Edits to a nanobody against a Tudor domain-containing protein

A tryptophan on a loop was the most distinctive residue of the site on the target, a Tudor domain-containing protein from Plakobranchus ocellatus. All structures and binding outcomes below are computed predictions, not measurements.

Target sequence: MDSLHSLKLSEKAPELGDLQPGQMLAVACEDAWYPALVETPSAGGQNVTVSFAQLGKGLGAFRWPDGKDVHPVSRRSILDADLEIEPRAGGRLWVVKNAKNIQEKFKNM

Starting nanobody: QVQLVESGGGSVQPGGSLRLSCVVSGYTPGIHAMGWFRQVPGKGLEWVSGIFTSNSKTYYADSVKGRFTISQDNAKNTVYLQMNSLKPEDTAMYYCAAATLGTFDPDLMDYWGKGTQVTVSS

Predicted structure:
Amino acid sequence: MDSLHSLKLSEKAPELGDLQPGQMLAVACEDAWYPALVETPSAGGQNVTVSFAQLGKGLGAFRWPDGKDVHPVSRRSILDADLEIEPRAGGRLWVVKNAKNIQEKFKNM
Amino acid sequence: QVQLVESGGGSVQPGGSLRLSCVVSGYTPGIHAMGWFRQVPGKGLEWVSGIFTSNSKTYYADSVKGRFTISQDNAKNTVYLQMNSLKPEDTAMYYCAAATLGTFDPDLMDYWGKGTQVTVSS
């Protein structure tokens, strides 16, 4: 894993069950948490392959990069597995509605 | 290869209704989002509505909320746009599009239909 996505790990993996392609996650990295989209099915293994979003301005704001940023992530880095998102700017930008709750989980890692 | 075919366009008076269909054919693994876009000649594309294919969660532009409803029927590989309370400003060419990301950004949609015309006039 290069330094762009240095994961932050919880002590124990949360109980998330199966993860399905297209599901939106919040993933903890050392610098911040990032929205990410599940790319492949995950049936309770230690890792899940995701596409990372890029952070926008303000807590919970994000956009998708021009090219996919695909990486495996540990389930121990997943803060939330059912993000509540709303589109902005005609679908070009997004905000995470529950971003404050996720930020509190991130701070308490 | 993925093909998207829109249908259901036409002419209607203000206050009328139309239902657009987008039939998806070909090999579709990895499509996570589908959306409707519209374009008036000489103007840019406007996102109208979108749906995530895995959980059917729906999203709408402010200009159409409460009037338009997007839905999907996975058994028929079809996405619909029910357009109620149509206004003259809804007149446009309507396009269906699909993406392998969870996005409705027109610059990031991977597949596009050819469009179906909707005309709302007295």
């Amino acid at each position: 894993m290069d330094s762009l996505h240095s994961l932050k790990l919880s002590e124990k993996a949360p109980e998330l069950g199966d993860l399905q392609p297209g599901q939106m996650l919040a993933v903890a990295c050392e610098d911040a948490w990032y929205p990410a989209l599940v790319e492949t099915p995950s049936a309770g293994g230690q890792n899940v392959t995701v596409s990372f979003a890029q952070l926008g301005k303000g807590l919970g704001a994000f956009r998708w990069p021009d090219g996919k940023d695909v990486h495996p992530v540990s389930r121990r880095s997943i803060l939330d597995a059912d993000l509540e998102i709303e589109p902005r700017a005609g679908g070009r930008l997004w905000v995470v509605k529950n971003a404050k709750n996720i930020q509190e989980k991130f701070k308490n890692m | 290869q993925v093909q998207l075919v829109e249908s259901g366009g036409g002419s209607v008076q203000p206050g009328g209704s139309l239902r657009l269909s987008c039939v998806v054919s070909g090999y579709t693994p990895g499509i996570h989002a589908m959306g409707w876009f519209r374009q008036v000649p000489g103007k840019g594309l406007e996102w109208v509505s979108g749906i995530f294919t895995s959980n059917s969660k729906t999203y709408y532009a402010d200009s159409v909320k409460g009037r338009f409803t997007i839905s999907q029927d996975n058994a028929k590989n079809t996405v619909y746009l029910q357009m109620n309370s149509l206004k003259p400003e809804d007149t446009a060419m309507y396009y269906c599009a699909a993406a392998t990301l969870g996005t409705f950004d027109p610059d990031l949609m991977d597949y596009w239909g050819k469009g179906t015309q909707v005309t709302v006039s007295s």

Numbering is sequential along each chain, without an antibody scheme. Initially, the binder's CDR3 loop met target Trp64, Lys68, Gly91, Arg92 and Trp94. CDR1 lay against Pro21, Gly22 and Leu37, and CDR2 against Ile85, Pro87 and Trp94. Each variant was made from the best design so far, called the reference.

1. The binder bearing L108K, in CDR3, was predicted to stick to the target better than the reference. Leucine had touched only target Trp64. Lysine kept that contact, reached Pro65 and formed a salt bridge with Asp66, probably benefiting from a long nonpolar stem with a charged tip. The edit was carried forward.

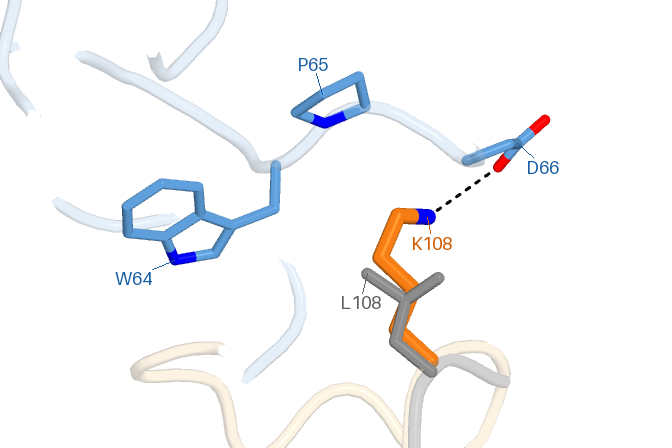
L108K beside target Trp64, Pro65 and Asp66, with the old side chain gray, the new one orange and target residues blue. Throughout, dashed lines are the polar contacts of just the one model drawn; the description keeps to bonds found in a majority of the models.

2. The K108Y variant was a weaker predicted binder than the reference. Tyrosine lay against target Trp64, Pro65 and Asp66 and hydrogen-bonded to Asp66 and the Trp64 backbone. These neutral contacts apparently could not replace the salt bridge, and Lys108 stayed.

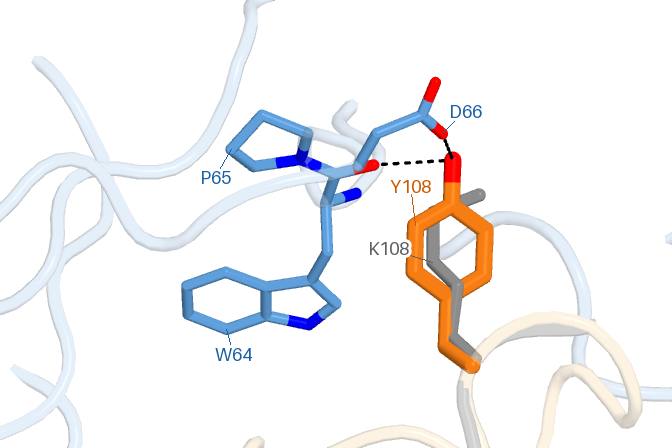
K108Y beside target Trp64, Pro65 and Asp66.

3. The H32M variant, in CDR1, was expected to bind far less tightly than the reference. Histidine had covered target Pro21, Gly22 and Leu37 and hydrogen-bonded to the Gly22 backbone. Methionine touched only Pro21 and Glu39, and CDR2 contacts rearranged. A flexible chain may suit this patch less than a flat ring.

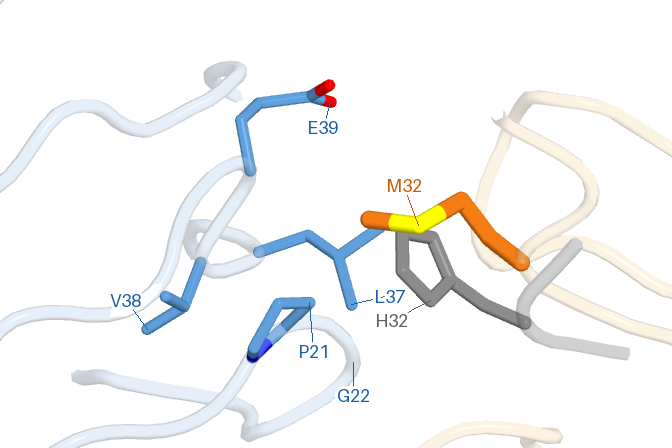
H32M beside target Pro21, Gly22, Leu37 and Glu39.

4. Benchmarked against the reference, G102L in CDR3 ranked higher for predicted binding. Glycine had offered only a backbone hydrogen bond to target Trp64. Leucine kept it and reached Met24, Leu37 and Ile85, plausibly burying a hydrophobic patch, although binder His32 lost Leu37. The edit was carried forward.

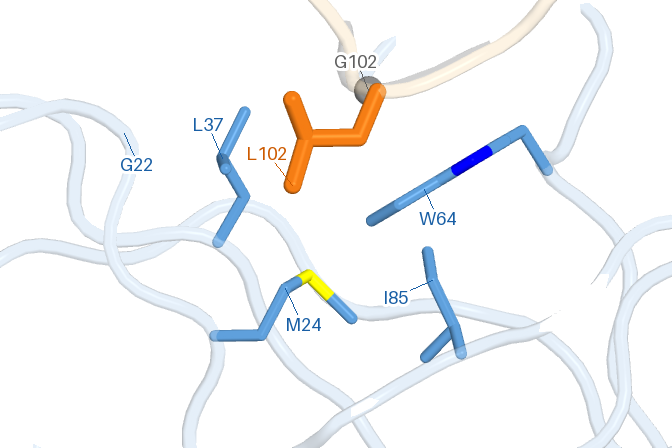
G102L beside target Met24, Leu37, Trp64 and Ile85.

5. The T100R variant, in CDR3, performed worse than the reference in the prediction. Threonine had hydrogen-bonded to target Lys68. Arginine instead placed a positive charge near that lysine, suggesting repulsion, and binder Lys108 lost some of its packing.

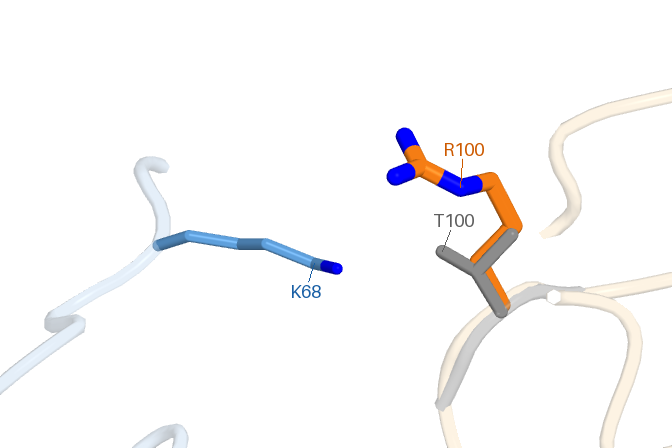
T100R beside target Lys68.

6. With L102G/F104Y, both in CDR3, the binder was predicted to fall far short of the reference. Glycine gave up target Met24, Leu37 and Ile85. Tyrosine kept phenylalanine's contact with Trp94 and added packing and a backbone hydrogen bond at Gly91. Undoing G102L probably contributed, but tyrosine's share was not isolated.

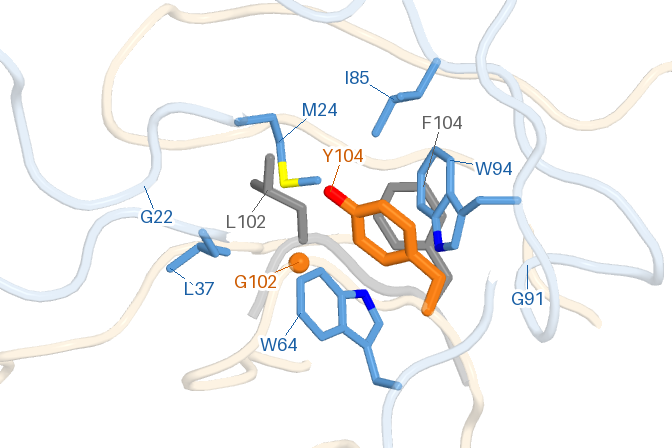
L102G/F104Y beside target Met24, Leu37, Ile85, Gly91 and Trp94.

7. The binder bearing Y59W/D105T, in CDR2 and CDR3, was predicted to stick less well than the reference. Tryptophan kept target Pro87 but traded a hydrogen bond to the Ile85 backbone for one to Glu86. Threonine bonded to the Gly91 backbone but lacked aspartate's salt bridge to Arg92, which binder Pro106 and Asp107 also released. Either edit could have been responsible.

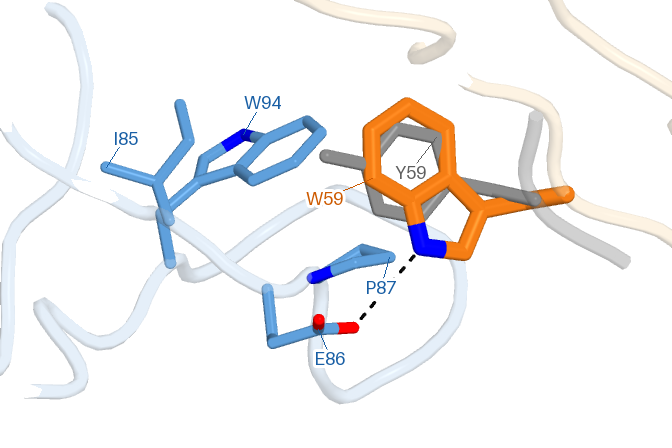
Y59W beside target Ile85, Glu86, Pro87 and Trp94.

8. The L102F/F104Y variant was a far weaker predicted binder than the reference. Phe102 kept leucine's contacts and added target Gly22 and a backbone hydrogen bond to Trp94, while Tyr104 again met Gly91 and Trp94. CDR2 lost its contacts with Glu86. The local contacts did not explain the drop, though crowding by the larger side chains was possible.

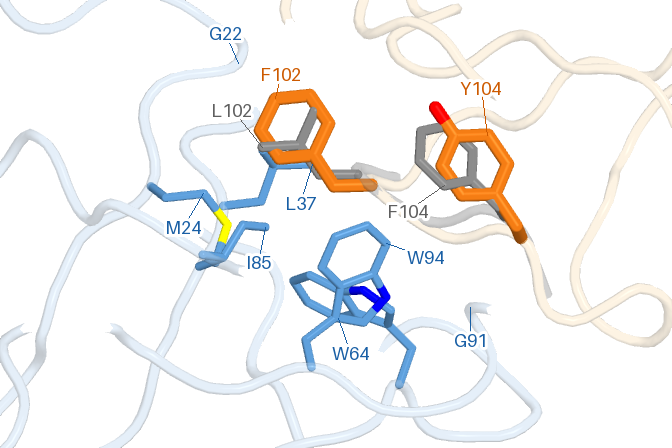
L102F/F104Y beside target Gly22, Met24, Leu37, Ile85, Gly91 and Trp94.

9. The H32L variant was expected to bind less tightly than the reference. Leucine kept target Gly22 and gained Leu37 but lost Pro21. As with methionine, a nonpolar side chain seemed a poor substitute for the ring.

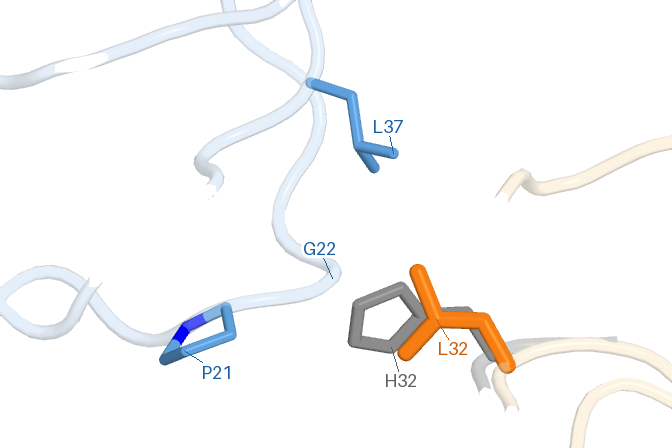
H32L beside target Pro21, Gly22 and Leu37.

10. Against the reference, L102G/F104V ranked far lower for predicted binding. Glycine again left target Met24, Leu37 and Ile85, and binder Thr100 lost its hydrogen bond to Lys68. Valine still touched Trp94, though it offers less surface than phenylalanine. Both edits removed nonpolar bulk, a likely cause.

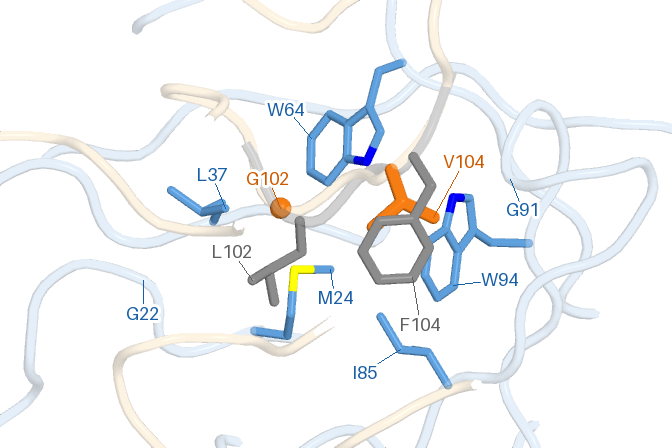
L102G/F104V beside target Met24, Leu37, Ile85 and Trp94.

11. The S54T variant, in CDR2, was predicted to perform about on par with the reference. Neither serine nor threonine made lasting contact with the target, so the extra methyl group presumably mattered little. Ser54 stayed.

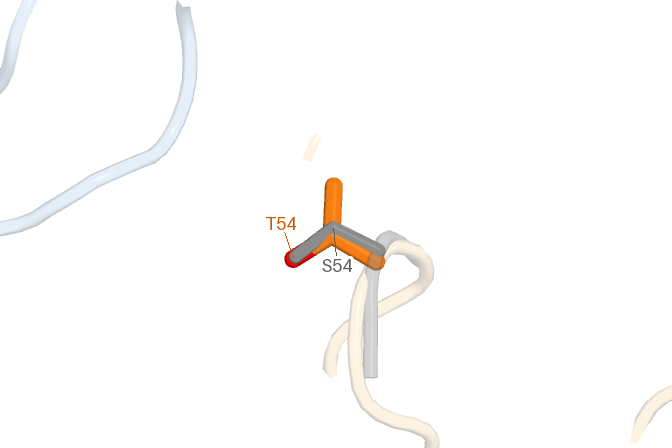
S54T, with no target residue close enough to be drawn.

12. With Y59R, the binder was predicted to perform much like the reference. Arginine kept tyrosine's contacts with target Ile85, Glu86 and Pro87 and added salt bridges to Glu84 and Glu86. Binder Lys57 lost its own bridge to Glu86 and Lys108 lost some packing, perhaps offsetting the gain. Tyr59 stayed.

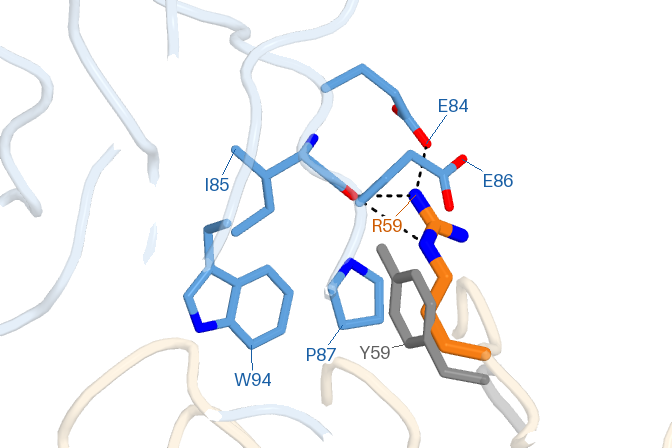
Y59R beside target Glu84, Ile85, Glu86 and Pro87.

13. The binder bearing T103F/F104H, in CDR3, was predicted to stick far less well than the reference. Thr103 had only grazed the target, whereas Phe103 lay against Trp94. His104 kept Trp94, added Trp64 and hydrogen-bonded to the Gly91 backbone. The binder shifted position, and its Phe52 left Ile85 and Trp94, suggesting that the pair fitted only at a cost elsewhere.

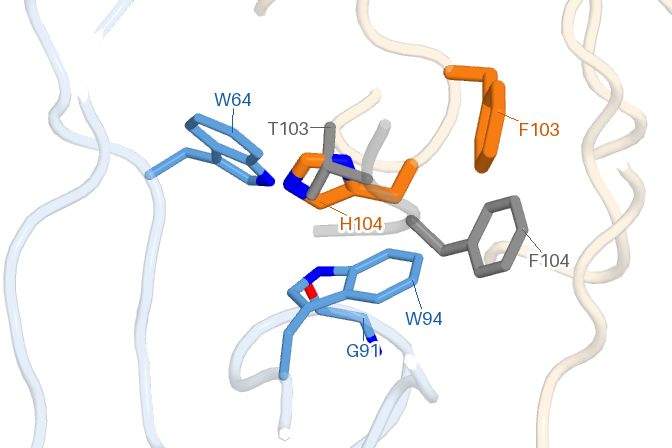
T103F/F104H beside target Trp64, Gly91 and Trp94.

14. The P106T variant, in CDR3, was a weaker predicted binder than the reference. Proline had rested against target Arg92, while threonine made no lasting contact. Binder Asp105 and Asp107 both lost their salt bridges to Arg92, so the rigid proline may have held them in place.

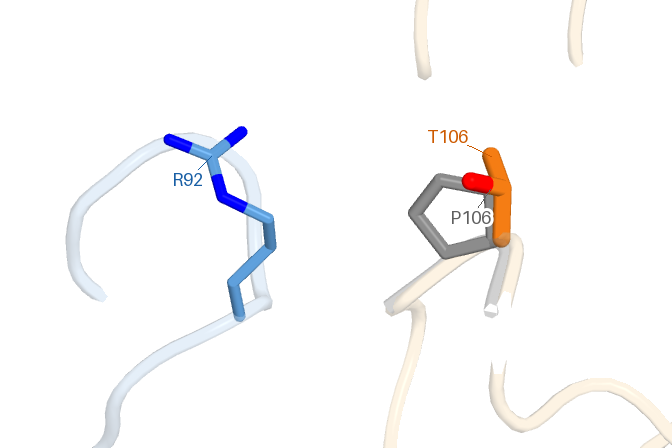
P106T beside target Arg92.

15. The F104I variant was expected to bind less tightly than the reference. Isoleucine kept target Trp94 and added Pro87, Gly90 and Gly91, but binder Asp105 lost its backbone hydrogen bond with Gly91 and Pro106 left Arg92. Phenylalanine's shape probably supported the loop better.

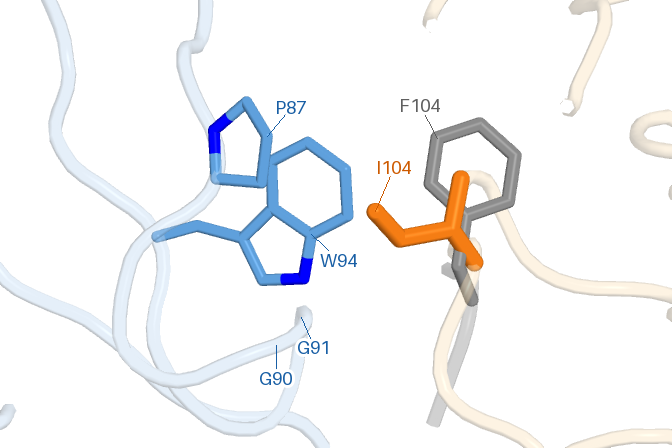
F104I beside target Pro87, Gly90, Gly91 and Trp94.

16. Benchmarked against the reference, H32Y/F52N, in CDR1 and CDR2, ranked higher for predicted binding. Tyrosine kept target Pro21 and Gly22 and extended to Leu37. Asparagine gave up phenylalanine's contacts with Ile85 and Trp94 and only brushed Gly22. Binder Tyr59 exchanged Ile85 and Glu86 for Trp94, and framework Trp47 gained Pro87 and Gly91. The gain fitted a preference for a ring at position 32, but neither edit was tested alone. Both were carried forward.

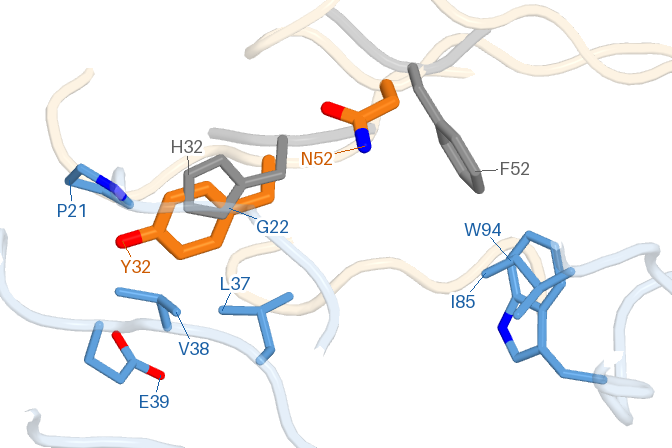
H32Y/F52N beside target Pro21, Gly22, Leu37, Ile85 and Trp94.

17. The D105R variant performed far worse than the reference in the prediction. Arginine still touched target Arg92 but lost aspartate's salt bridge and backbone hydrogen bond with Gly91. Binder Pro106 and Asp107 also released Arg92, so reversing the charge apparently disrupted the whole cluster.

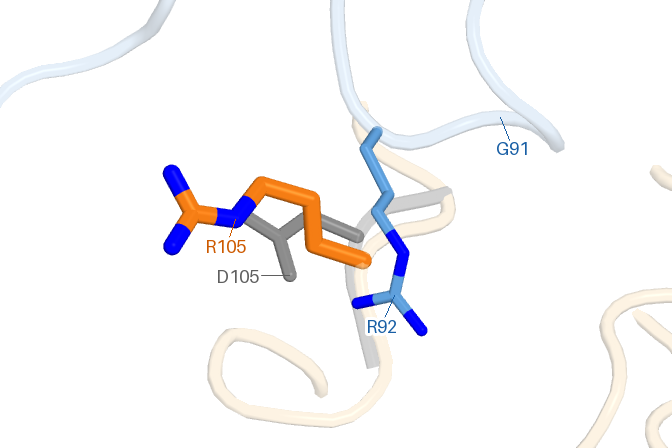
D105R beside target Gly91 and Arg92.

18. With L101F/L102H, in CDR3, the binder was predicted to underperform the reference by a wide margin. Phe101 touched target Trp64 and Lys68, as leucine had. His102 kept Met24 and the backbone hydrogen bonds, lost packing with Trp94, and gained Leu37 and a hydrogen bond to Gly22. A polar ring may have suited the hydrophobic patch poorly, but the edits were not separated.

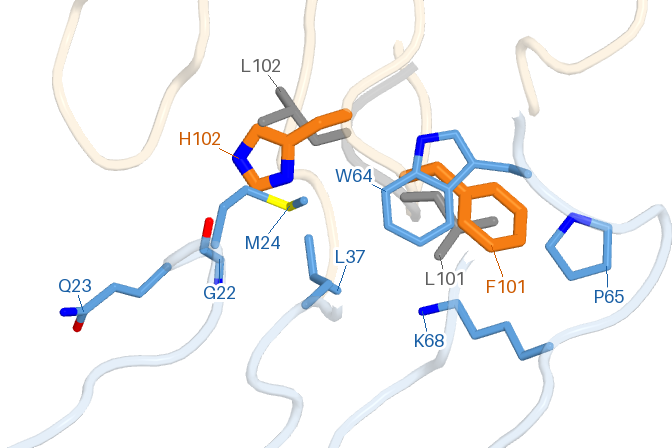
L101F/L102H beside target Gly22, Met24, Leu37, Trp64 and Lys68.

The best design overall was variant 16, carrying H32Y/F52N/G102L/L108K. It was predicted to bind far better than the start, with a confidently modelled interface.

Final sequence: QVQLVESGGGSVQPGGSLRLSCVVSGYTPGIYAMGWFRQVPGKGLEWVSGINTSNSKTYYADSVKGRFTISQDNAKNTVYLQMNSLKPEDTAMYYCAAATLLTFDPDKMDYWGKGTQVTVSS

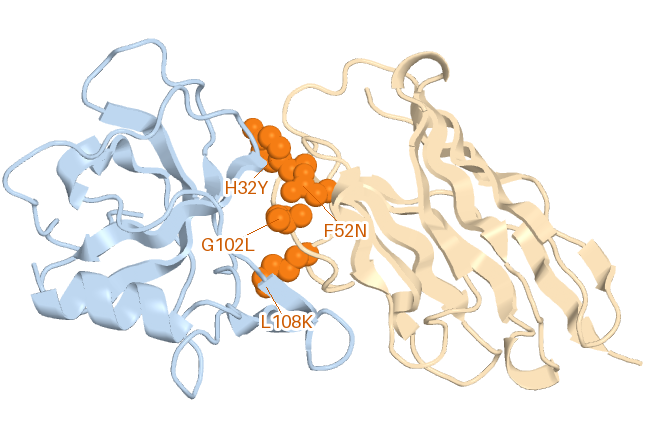
The final complex, with the target pale blue, the binder pale orange and side chains that differ from the start as orange spheres.

The predictions favored an interface carried by CDR3, with nonpolar residues at its center and complementary charges on either side. Binder Leu102 covered target Met24 while its backbone bonded to Trp64 and Trp94, Leu101 lay against Trp64, and Phe104 against Trp94. Lysine was preferred at 108, facing target Asp66, and Asp105, Pro106 and Asp107 together held Arg92. Outside CDR3, the predictions favored a ring at 32 over target Pro21, Gly22 and Leu37, best as tyrosine paired with Asn52. Binder Trp47 and Tyr59 covered Pro87, and arginine was tolerated at 59.

They disfavored arginine at binder positions 100 and 105, near target Lys68 and Arg92, methionine or leucine at 32, and threonine at 106. Every variant replacing Leu102 or Phe104 also fared worse, though most carried a second edit. Extra contacts often brought no predicted gain when salt bridges or backbone hydrogen bonds were lost.